Designing a nanobody against the TNase-like domain of C19F8.04c

The most distinctive residue at this site was a glycine, set in a strand among much larger neighbours. It belonged to the TNase-like domain of the probable endonuclease C19F8.04c from Schizosaccharomyces pombe, the target for a 120-residue nanobody. All structures and outcomes here were computed, and none came from an assay.

Target sequence: KTMFGYVTRVGDGDNFRFYHTPGGRLLGWHWLRKVPCSRSDLSNETISVRLAGIDAPESAHFGKQEQPYALEAKEFLHNKLYHKSVRIIPLKIDRYARLVAGVQYYPIPHFFWKKDIGPQMIRKGLAVVYEGSDGVFCPTKKECLLALEIVAKKKKLSLWSQ

Starting nanobody: EVQLLESGGGEVQPGGSLRLSCAASGFTVRSNYMSWYRQAPGKQREWVSEILFNGEIAYAESVKGRFTISRDNAKNTLYLQMSSLRAEDTAVYYCAKEDTNPKYPGLLHWGQGTLVTVKP

Numbering is sequential along each chain and follows no antibody scheme. The starting nanobody could not be placed on the target with confidence. Each step was made on the best sequence so far, the working design, and compared with it.

Step 1. Thr100Asp and Pro102Trp were made together in CDR3. By the model's reckoning, this variant was about as good a binder as the start. Asp100 lay against target Gly11, while Trp102 covered target Arg9, Val10, Gly11, Asn15 and Arg17 and made hydrogen bonds with Asn15 and Ser48. These contacts did not explain the lack of improvement, and there was no reliable earlier pose for comparison. Neither replacement was kept.

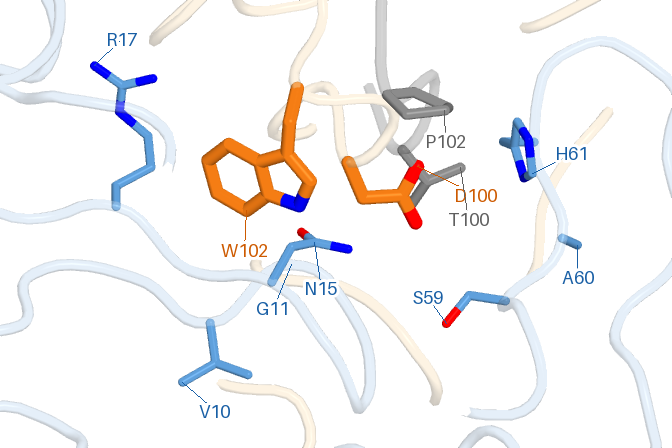
Pro102Trp and Thr100Asp near target Val10, Gly11, Asn15 and Arg17, with old side chains gray, new ones orange and target residues blue. Throughout, dashed lines are the polar contacts of just the one model drawn; the discussion ignores those that don't recur across predictions.

Step 2. The Ala58Asn replacement in CDR2 seemed to help predicted binding slightly. Asn58 only grazed target Tyr82, so its added polar group offered no clear explanation for the gain. The variant became the working design.

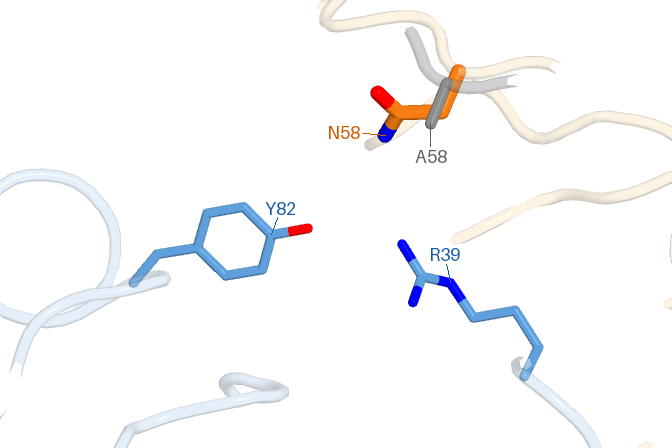
Ala58Asn with target Arg39 and Tyr82.

Step 3. With Pro102Tyr in CDR3, predicted target binding was enhanced. Proline had rested against target Arg98, whereas tyrosine spread over the target's strand residues Arg9, Gly11, Asn15, Phe16 and Arg17. A flat ring plausibly suited this surface, since glycine leaves room and arginines offer broad faces to lean on. Elsewhere, binder Asn54, Glu56 and Thr100 gained contacts with target His78, Tyr82 and Gly11 respectively, while binder Asn101 left target Phe62. Tyr102 was carried forward.

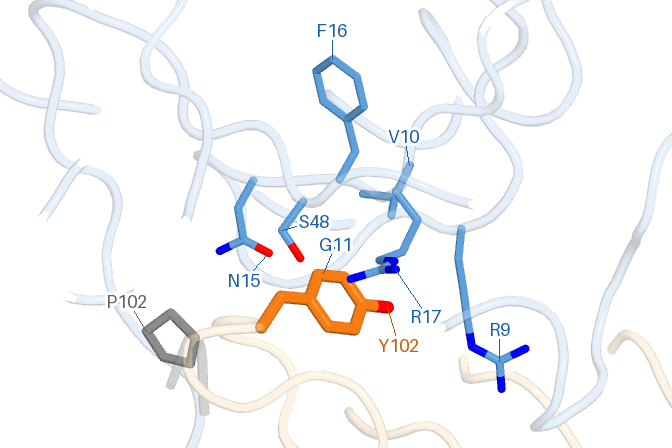
Pro102Tyr with target Arg9, Gly11, Asn15, Phe16 and Arg17.

Step 4. Thr100Tyr and Lys103Tyr, both in CDR3, probably left the nanobody binding less tightly, going by the prediction. Thr100 had sat against target Gly11 and held Asp12 by hydrogen bonds, including one between the backbones. Tyr100 gave these up and bonded to the backbone of target Asn15, Phe16 and Arg17, while Tyr103 touched target Tyr96 as the lysine had. The pose shifted, and binder Asn54 and Glu56 lost contacts with target His78 and Tyr82. Tyr100 may have competed for the patch Tyr102 used, though neither replacement was tested alone. Both were dropped.

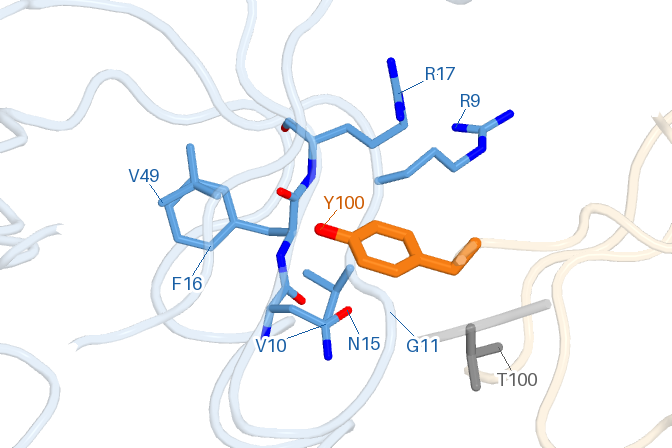
Thr100Tyr with target Val10, Gly11, Asn15, Phe16 and Arg17.

Step 5. Leu52Trp in CDR2 was paired with Thr100Asp, and the model judged the variant about as good a binder as the working design. Trp52 kept leucine's contact with target Tyr82 and also reached His78, although binder Asn54 and Glu56 no longer nestled against those rings. Asp100 retained the backbone bond to target Asp12 and added a hydrogen bond to Ser59 and a salt bridge with Lys74, but it brought its negative charge close to that of Asp12. Gains and costs may have cancelled. The working design stayed unchanged.

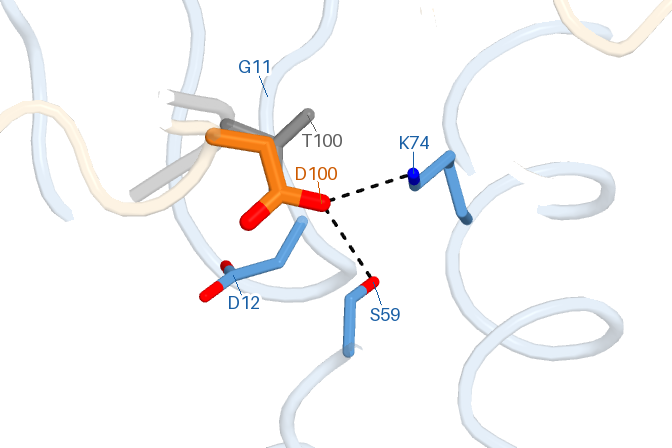
Thr100Asp with target Gly11, Asp12, Ser59 and Lys74.

Step 6. Combining Thr100Asp with Tyr102Phe seemed to hurt predicted binding. Phe102 covered the same target patch as tyrosine, plus Val10. Asp100 again bonded to target Ser59 and Lys74, and again sat beside Asp12, where threonine had offered a neutral hydrogen-bond partner. Charge repulsion was a reasonable suspect, but this pair alone could not establish it. Neither replacement was retained.

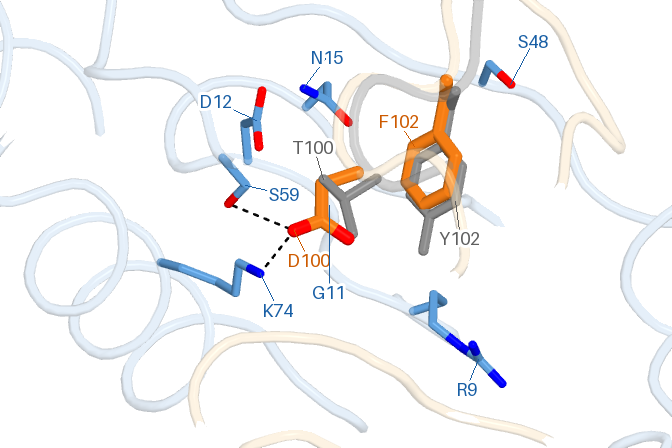
Tyr102Phe and Thr100Asp with target Arg9, Gly11, Asp12, Ser59 and Lys74.

Step 7. In the Thr100Gly and Tyr102Glu mutant, computed target binding was diminished. Gly100 preserved the backbone pairing with target Asp12 but lost threonine's other hydrogen bond and its contact with Gly11. Glu102 merely brushed target Asp12, Asn15, His61 and Arg98, forming no salt bridge with the arginines the ring had covered. Lost surface contact at either position could have been responsible, and the pair was discarded.

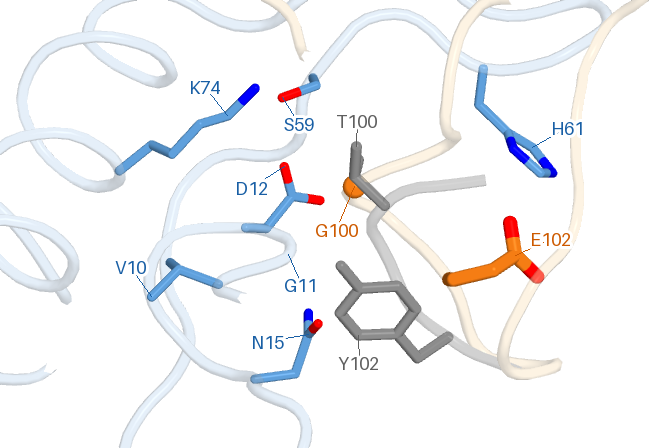
Tyr102Glu and Thr100Gly with target Gly11, Asp12, Asn15 and His61.

Step 8. Tyr102Trp probably left the nanobody binding about as tightly, as modelled. The larger ring took up tyrosine's contacts and added target Val10. Binder Asn101 picked up target His61, while binder Glu98 stopped lying against target Arg9. Extra ring area apparently bought little on a patch that was already covered, and Tyr102 stayed.

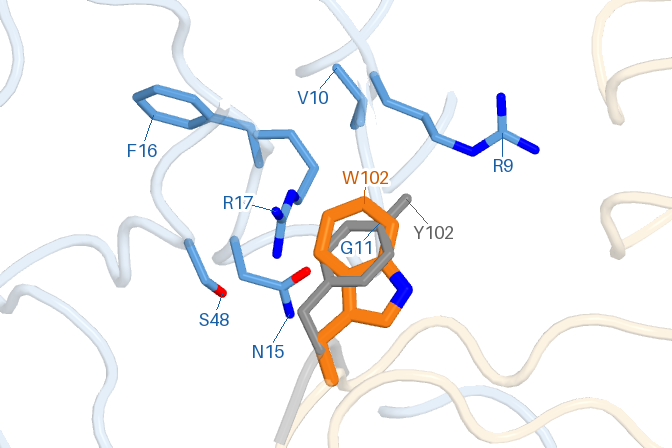
Tyr102Trp with target Arg9, Val10, Gly11, Asn15, Phe16 and Arg17.

Step 9. Thr100Asp was made alone. By the model's reckoning, it was a far weaker binder than the working design. Where threonine had fitted against target Gly11 and Asp12, the variant had no dependable placement at all. Repulsion from Asp12 may have contributed, but the same replacement had been neutral in the pairs of steps 1 and 5 and less costly in step 6. Its effect therefore seemed to depend on the surrounding sequence, in ways the contacts did not fully explain. Thr100 was retained.

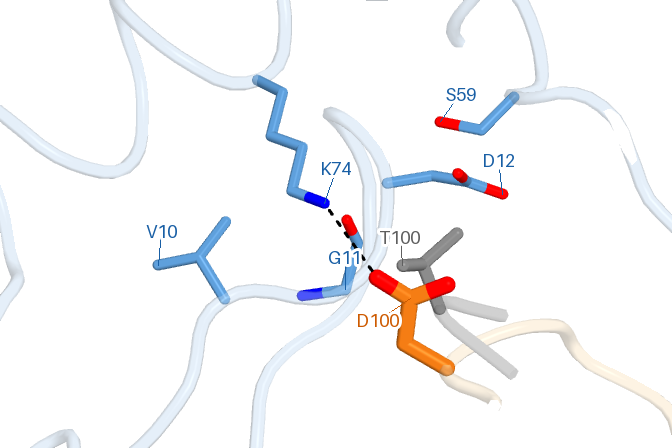
Thr100Asp with target Val10, Gly11, Asp12, Ser59 and Lys74.

Step 10. The Tyr102Phe replacement by itself seemed to do almost nothing to predicted binding. Phenylalanine lay over the same target strand residues, plus Val10, suggesting that the ring mattered more than the hydroxyl. This also pointed to Asp100 as the likelier liability in step 6. The working design kept its tyrosine.

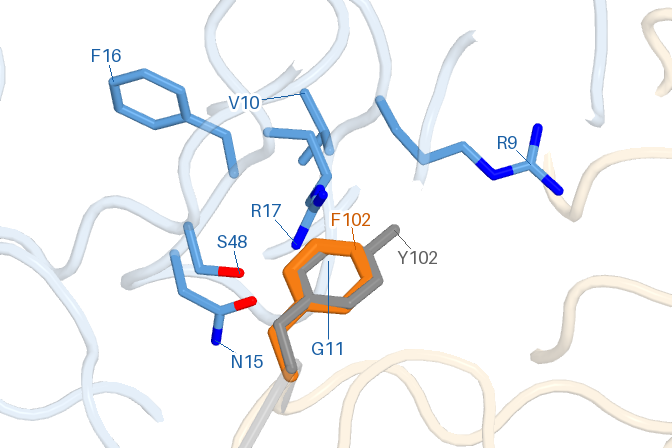
Tyr102Phe with target Arg9, Val10, Gly11, Asn15, Phe16 and Arg17.

Step 11. With Lys97Ile in CDR3, predicted target binding was roughly preserved. Lysine had donated a hydrogen bond to the backbone of target Ala60, which isoleucine's side chain could not do, and Ile97 found no lasting partner. The pose shifted: binder Arg30 lost its salt bridge with target Glu75, binder Glu56 moved from target Tyr82 to His78, and binder Val2 met target Phe62. The new contacts may have offset the losses. The replacement was not adopted.

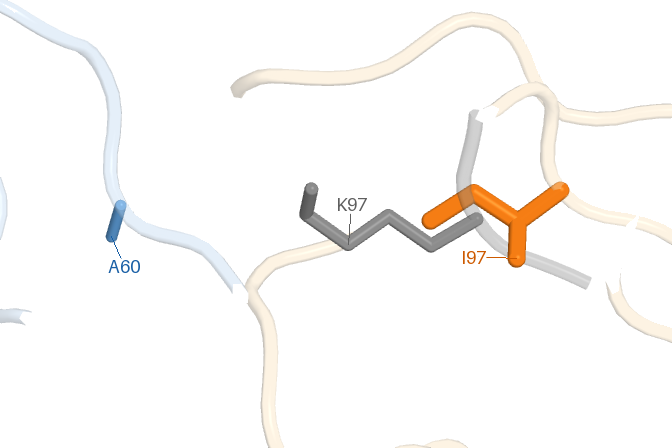
Lys97Ile with target Ala60.

Step 12. Leu52Trp in CDR2, together with Gly106Asp in CDR3, probably left the nanobody binding more tightly, according to the model. Leucine had touched only Tyr82 on the target, whereas tryptophan spanned Arg9, His78 and Tyr82. Gly106 had lacked a steady partner, and Asp106 made glancing contact with target Arg39 and Ser43. The broader ring was an appealing explanation, but a negative charge near Arg39 or a stiffer loop could also have helped, and neither replacement was isolated. Both entered the working design.

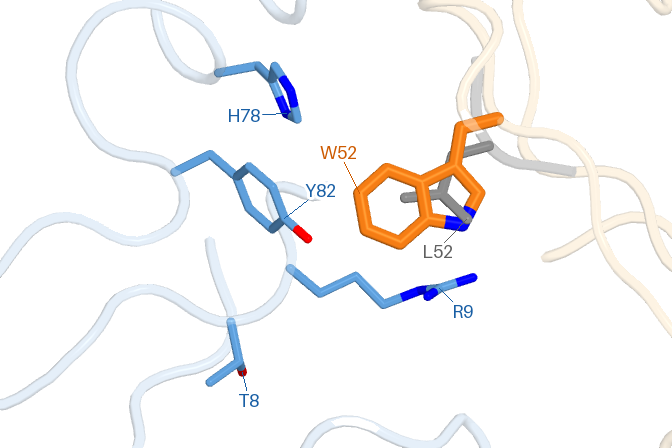
Leu52Trp with target Thr8, Arg9, His78 and Tyr82.

Step 13. Pro105Glu plus the reversion Asp106Gly, both in CDR3, seemed to hurt modelled binding. Proline had only skimmed target Arg17, while Glu105 formed a salt bridge with it and a hydrogen bond to Ser48. However, Gly106 made no lasting contact and the pose moved. Binder Glu50 and Glu98 lost salt bridges with target Arg9 and Arg39 respectively, and binder Tyr33 came away from target Val10. Removing a proline while adding a glycine may have loosened the loop. The pair was rejected.

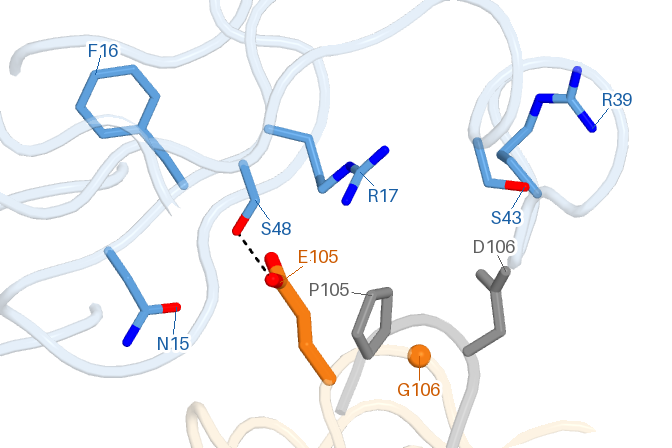
Pro105Glu and Asp106Gly with target Arg17, Arg39, Ser43 and Ser48.

Step 14. The model rated the Asn32His variant, in CDR1, about as good a binder as the working design. Asparagine had lightly touched target Ser59 and Lys74, and histidine settled more fully against Ser59. Binder Ser31 traded its contact with target Leu71 for a hydrogen bond to Glu66, apparently an even exchange. Asn32 remained.

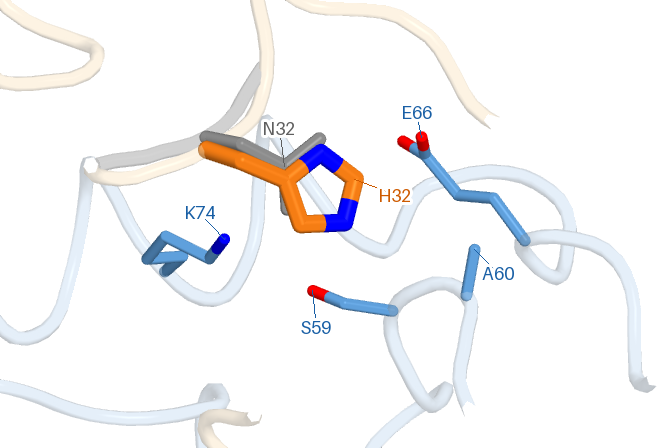
Asn32His with target Ser59, Ala60, Glu66 and Lys74.

The best design overall came from step 12 and carried Leu52Trp, Ala58Asn, Pro102Tyr and Gly106Asp. It was predicted to bind far better than the start, with moderate confidence in the modelled interface.

Final sequence: EVQLLESGGGEVQPGGSLRLSCAASGFTVRSNYMSWYRQAPGKQREWVSEIWFNGEINYAESVKGRFTISRDNAKNTLYLQMSSLRAEDTAVYYCAKEDTNYKYPDLLHWGQGTLVTVKP

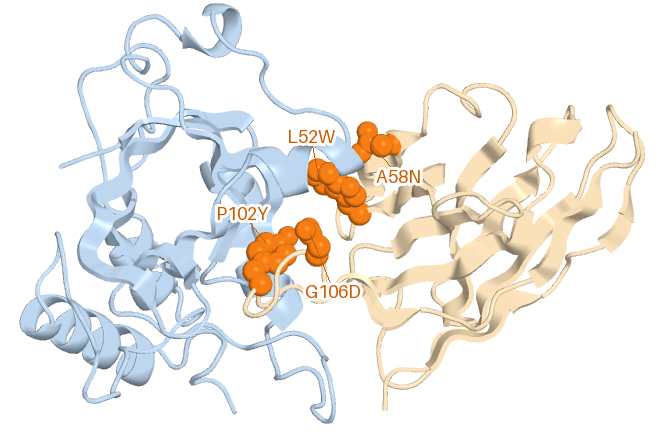
The whole final complex, with the target pale blue, the binder pale orange and side chains that differ from the start as orange spheres.

The predictions favored an aromatic ring at binder position 102, over target Gly11, Phe16 and Arg17, with tyrosine, phenylalanine and tryptophan serving about equally. At binder position 100 they favored threonine, small, neutral and able to hydrogen-bond with target Asp12. They also favored Trp52 against target Arg9, His78 and Tyr82 when it came with Asp106, and showed a slight preference for Asn58.

Around this core in the model, binder Phe53 lay along the target helix from Leu71 to His78, and the acidic binder residues Glu50 and Glu98 paired with target Arg9, with Glu98 also reaching Arg39. Binder positions 32 and 97 tolerated the replacements tried. The predictions argued against aspartate at 100, especially alone. On the weaker evidence of paired replacements, they also disfavored tyrosine or glycine at 100, glutamate at 102, and giving up Pro105 and Asp106 together, even in return for a new salt bridge.